# Shaping a minibinder for a bacterial GNAT family N-acetyltransferase

The target is a bacterial GNAT family N-acetyltransferase.

Target sequence: MGLKKTTTVTHLEMLREPSLSCPSPRGKFALMRAENPPIHLYRYLYDMVGRDYFWVNRKALSDKELAEIIHDDRVHIFILYLNGCPAGFSELDLRQMPTAELSFLGILPEFLSLGLGRFLLCETIEMAWMHHPQKLTVQTCTLDHPNALPLYQRNGFAPCGQQEIVLEAPDD

Starting binder sequence: MSKSKEEKEKEKRAKEVKRALKRLKKVLRNLKTGKYGDPELFKEVGEETIEAIEKAGDLSKNALEAIEVAKKVIKEAEKHM

All structures and binding effects described here are computed predictions, not measurements.

## Helix 2 and the loop before it

Trial 1. What does L to S at position 41, in the binder's helix 2, do?

Prediction: Computed binding goes down sharply from the starting design, which remains the incumbent. L41 nestles against target M127, M130 and H131, whereas the mutant has no reliable placement. Serine is probably too small and polar for this largely nonpolar patch.

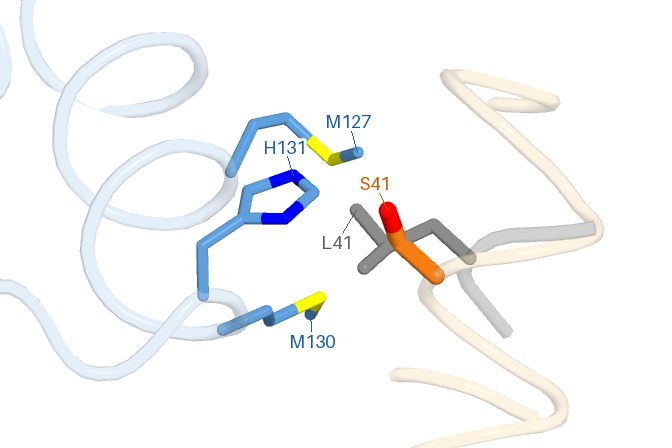
L to S at position 41, with the old side chain gray, the new one orange, and target M127, M130 and H131 blue. Here and below, any dashes link polar atoms that lie close in one sampled model; the description keeps to bonds found in a majority of the models.

Trial 2. How about Y to S at loop position 36 with L to K at position 41?

Prediction: The pair comes out far behind, with no dependable docking. Binder Y36 only grazes target L31, so losing the well-packed L41 is the likelier cause, though the mutations are not separated.

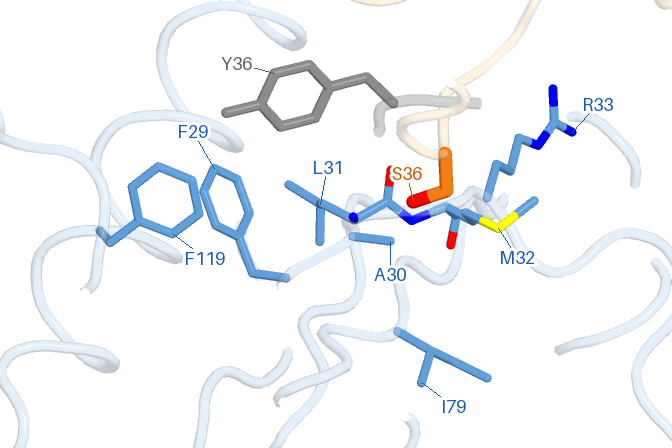
Y to S at position 36, overlaid on the earlier pose, near target F29, L31 and M32.

Trial 3. What follows from Y to I at position 36 alone?

Prediction: Computed binding goes up, and this variant becomes the incumbent. Tyrosine's glancing contact with target L31 gives way to isoleucine resting against target M32, although binder K26 stops packing against target E126. The compact, branched side chain seems to fit this strand better.

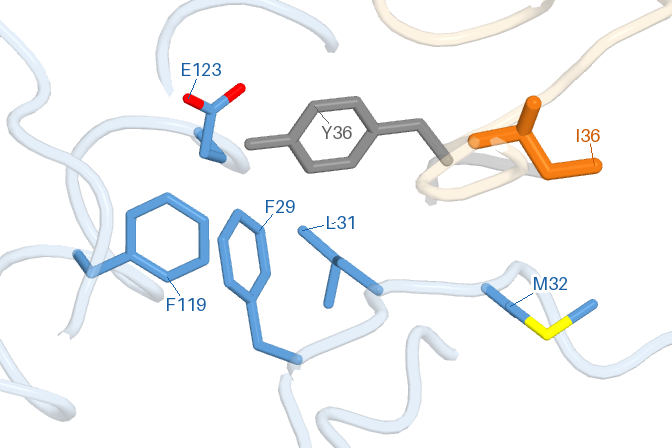
Y to I at position 36, near target F29, L31 and M32.

Trial 4. What about R to L at position 23, in helix 1, with G to N at loop position 37?

Prediction: Computed binding goes down. L23 lies against target E126 and M130 but cannot keep arginine's salt bridge to target E17. N37 loses glycine's backbone hydrogen bonds to target L31 and R33, and binder L41 leaves target M127. Any of these losses could contribute.

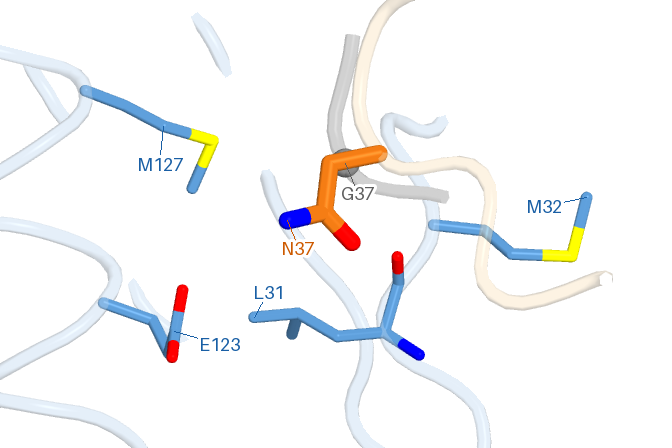
G to N at position 37, near target L31, M32, E123 and M127.

Trial 5. How do K to M at loop position 35 and E to M at position 44, in helix 2, fare?

Prediction: They come out ahead, and both join the incumbent. K35 contacts only target F29, while M35 spreads across target F29, A30, L31, F119 and E123. Binder G34 and I36 gain backbone hydrogen bonds to target L31. M44 merely brushes target M130, suggesting, without proving, that the loop supplies the gain.

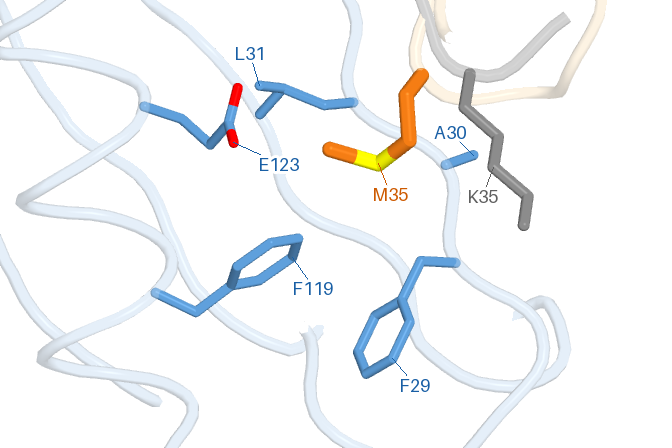
K to M at position 35, with target F29, A30, L31, F119 and E123.

## Charged positions on the helices

Trial 6. What is the effect of K to E at position 26, in helix 1?

Prediction: Computed binding goes down steeply. K26 forms salt bridges with target E123 and E126, and the mutant finds no convincing bound position. A negative charge facing two glutamates probably turns attraction into repulsion.

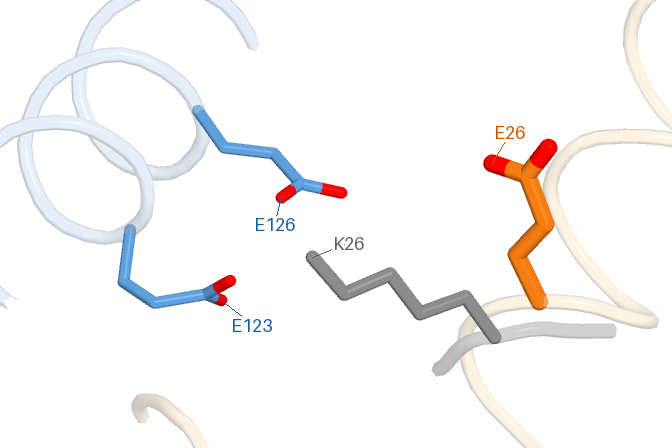
K to E at position 26, with target E123 and E126.

Trial 7. Where do M to I at position 44 and E to H at position 48 leave the design?

Prediction: It comes out behind. Helix 2 loses both M44's light touch on target M130 and E48's hydrogen bond to target H132. Neither replacement makes a lasting contact, which plausibly loosens this stretch.

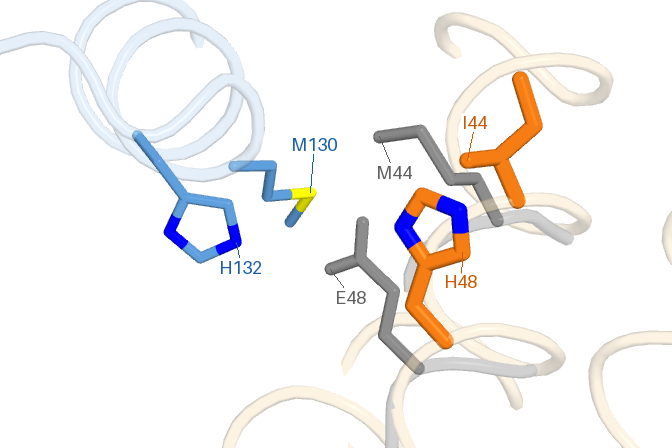
M to I at position 44 and E to H at position 48, with target M130 and H132.

## The loop and its flanking helices

Trial 8. Does I to L at position 36 matter?

Prediction: Yes, computed binding goes down. Leucine keeps the backbone hydrogen bond to target L31 and the contact with target M32. However, binder G34 loses its bond to target L31, and binder M35 leaves target E123. Isoleucine's branching near the backbone may position its neighbors better.

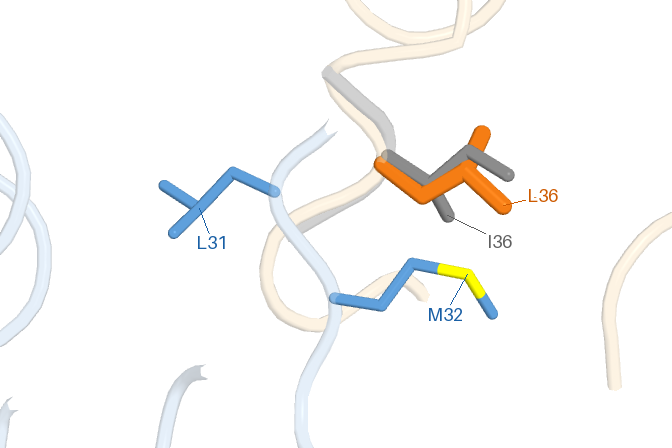
I to L at position 36, with target L31 and M32.

Trial 9. What happens with G to L at position 34 and D to Q at position 38?

Prediction: The variant comes out far behind and lacks a credible docking. In the incumbent's loop, G34's backbone bonds to target L31 and D38 pairs with target R33. Leucine may restrict the turn, and neutral glutamine cannot form a salt bridge. Either could be responsible.

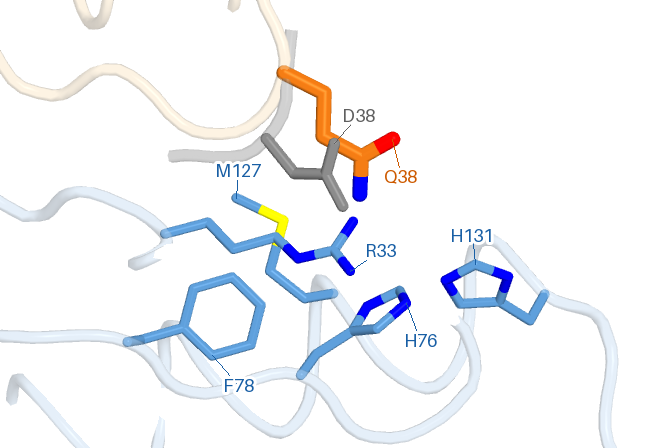
D to Q at position 38, near target R33, H76 and F78.

Trial 10. How does K to R at position 26 combine with L to K at position 41?

Prediction: Computed binding goes down heavily, leaving the placement uncertain. Arginine retains the charge that K26 offers target E123 and E126. Suspicion therefore falls on K41, which would put a charge in leucine's place beside target M127 and M130, though it is not tested alone.

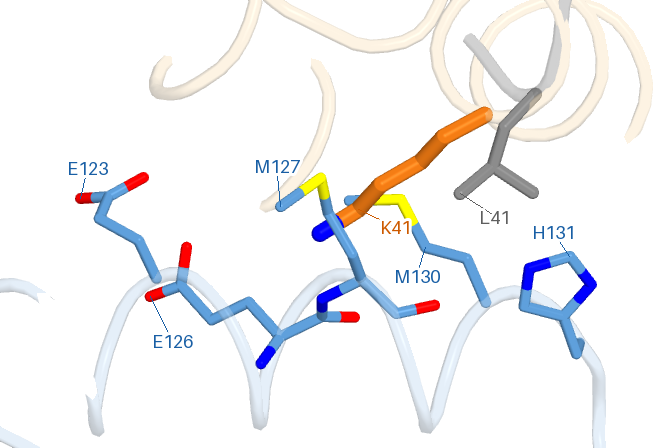
L to K at position 41, overlaid on the earlier pose, near target M127, M130 and H131.

Trial 11. What comes of G to Y at position 37 with M to L at position 44?

Prediction: This pair comes out far behind. Y37 keeps the backbone bonds to target L31 and R33 and adds contact with target M32, while L44 loses the faint touch on target M130. Binder G34's hydrogen bond and some M35 packing disappear, but other loop contacts form. These exchanges do not clearly explain so large a drop.

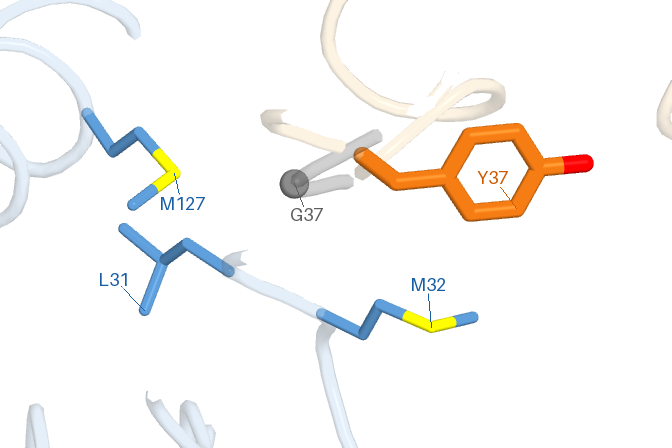
G to Y at position 37, with target L31, M32 and M127.

Trial 12. And G to L at position 34 with V to I at position 45?

Prediction: Computed binding goes far down, and no trustworthy complex emerges. In the incumbent, G34 bonds to target L31 and V45 sits against target M130. Sharing L34 with trial 9 suggests that the loop needs glycine's flexibility, but the larger I45 might also crowd helix 2's contact.

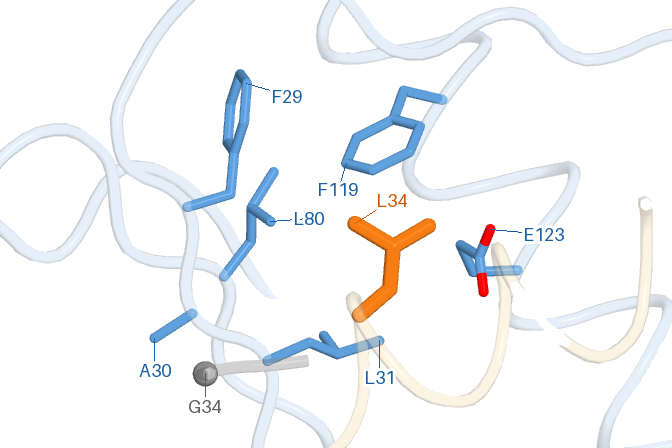
G to L at position 34, overlaid on the earlier pose, near target F29, A30 and L31.

## Around the target's methionine patch and strand

Trial 13. What does F to I at position 42, in helix 2, change?

Prediction: The mutant comes out behind. The incumbent's F42 ring leans on target M127 and M130, whereas I42 only skims the latter. Isoleucine apparently lacks the reach.

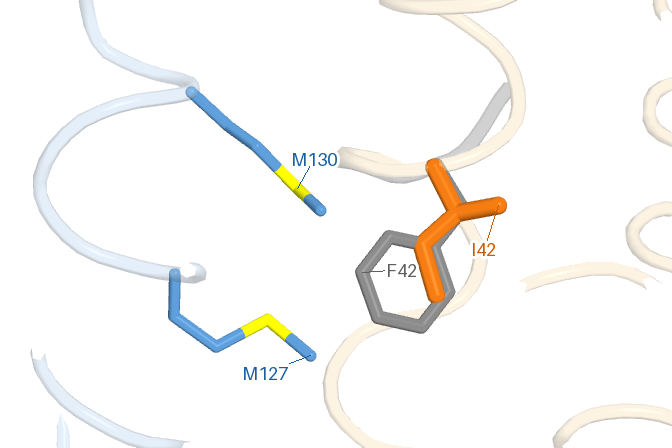
F to I at position 42, with target M127 and M130.

Trial 14. How does L to R at position 41 fare?

Prediction: Computed binding goes down sharply. Leucine's fit against target M127, M130 and H131 gives way to an unresolved binding mode. Arginine is long and serine short, yet both do badly, pointing to a need for nonpolar character.

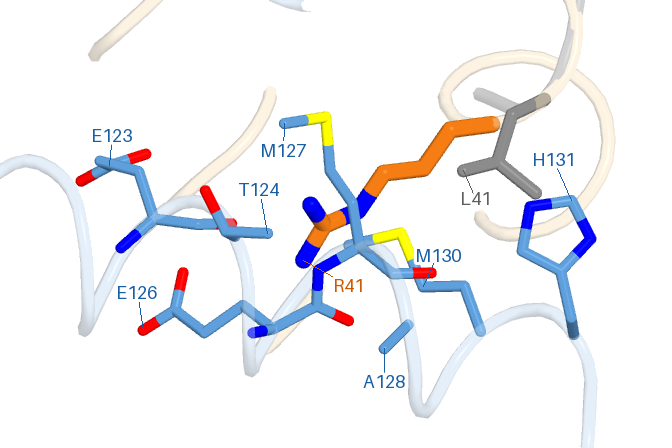
L to R at position 41, overlaid on the earlier pose, near target M127, M130 and H131.

Trial 15. What results from M to K at position 35 with G to L at position 37?

Prediction: Computed binding goes up, and the incumbent takes both mutations. K35 retains only target F29 from methionine's packing partners but gains a backbone bond to target L31. L37 preserves the backbone bonds to target L31 and R33. Binder G34 and I36 lose their hydrogen bonds, while I36 gains packing against target F29, L31 and F119. It may be taking over methionine's role, though neither mutation can be credited alone.

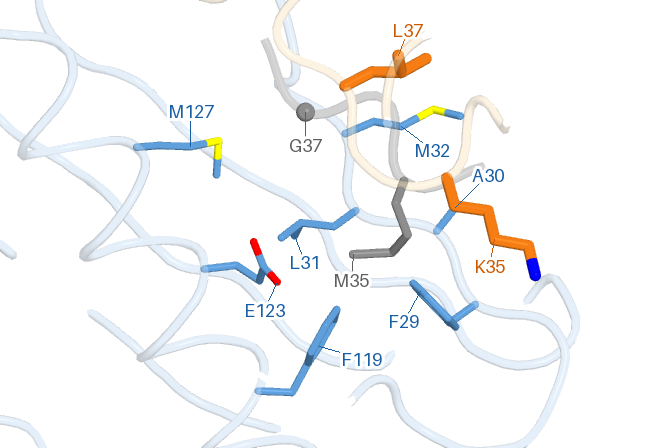
M to K at position 35 and G to L at position 37, near target F29, L31, M32 and F119.

Trial 16. What about V to L at position 27, in helix 1, with L to V at position 37?

Prediction: The combination comes out behind. L27 turns a marginal contact with target M130 into a fuller one, and V37 keeps the backbone bonds to target L31 and R33. Binder F42, however, loses target M130, so the new packing may displace a more useful contact.

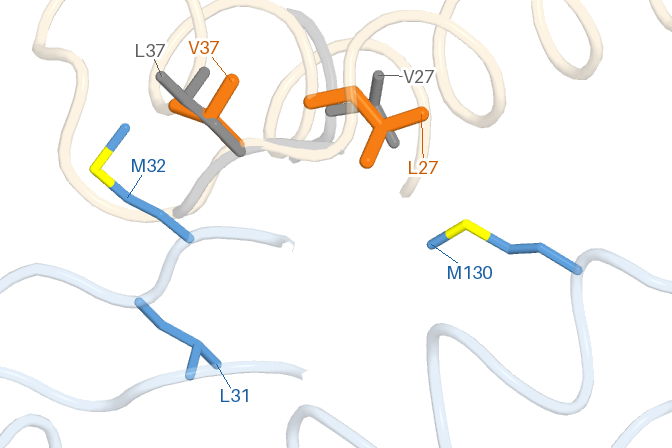
V to L at position 27 and L to V at position 37, with target L31, M32 and M130.

Trial 17. How do L to Y at position 41 and F to L at position 42 compare with the incumbent?

Prediction: They come out far behind, and the binder shifts. Y41 keeps target M127 and M130 and hydrogen-bonds to target E123, but leaves target H131. L42 loses target M130, and the loop gives up contacts with target F29 and L31. New helix 1 contacts apparently cannot compensate.

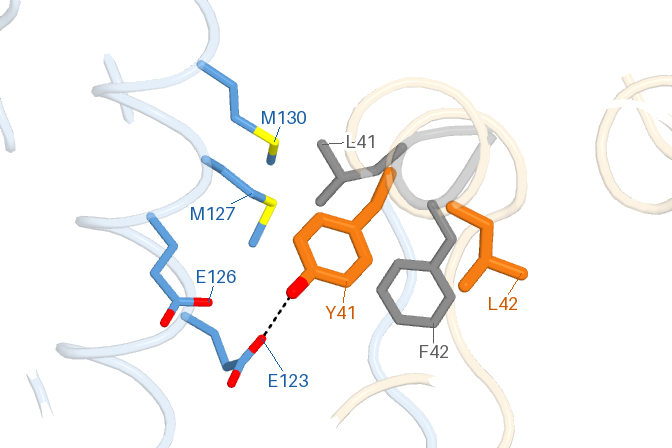
L to Y at position 41 and F to L at position 42, with the old binder overlaid on the new pose, near target E123, M127 and M130.

Trial 18. What do R to H at position 23 and D to Q at position 38 do together?

Prediction: Computed binding goes down greatly, with no reliable arrangement of the complex. In the incumbent, R23 forms a salt bridge with target E17, and D38 forms one with target R33. Largely neutral replacements probably forfeit both, though their separate costs are unknown.

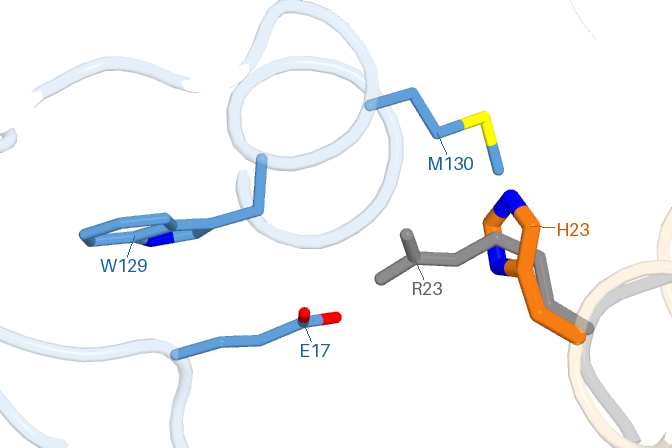
R to H at position 23, overlaid on the earlier pose, with target E17, W129 and M130.

## The whole interface

The best design is that of trial 15, which comes out far ahead of the start in the prediction. It carries Y to I at position 36, G to L at position 37 and E to M at position 44.

Final binder sequence: MSKSKEEKEKEKRAKEVKRALKRLKKVLRNLKTGKILDPELFKMVGEETIEAIEKAGDLSKNALEAIEVAKKVIKEAEKHM

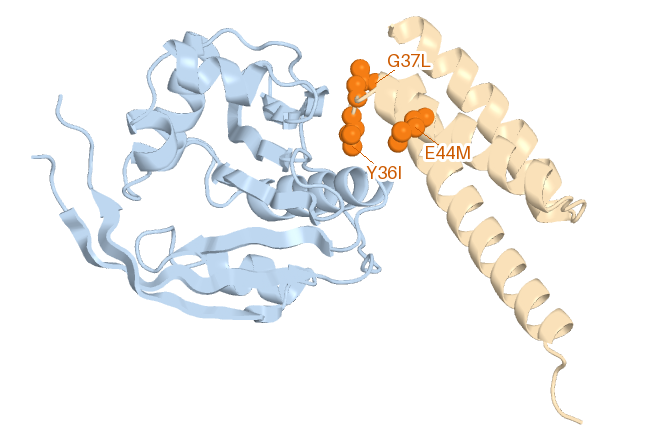
The final complex, with the target pale blue, the binder pale orange and side chains that differ from the start as orange spheres.

The predictions favor a nonpolar face on binder helix 2: leucine at 41 against target M127, M130 and H131, supported by phenylalanine at 42 and valine at 45. In the loop, they favor isoleucine at 36 over tyrosine or leucine, and a backbone that hydrogen-bonds to target L31 and R33, here through binder K35 and L37.

Around this core, the favored design offers complementary polar groups: positive R23 for target E17, positive K26 for target E123 and E126, negative D38 and E40 for target R33, and E48 as a hydrogen-bond partner for target H132.

The predictions argue against a small polar or positively charged residue at binder position 41, a negative charge at 26 and a smaller side chain at 42. Replacing binder G34 or neutralizing binder R23 or D38 also looks unfavorable, although that evidence comes only from paired mutations.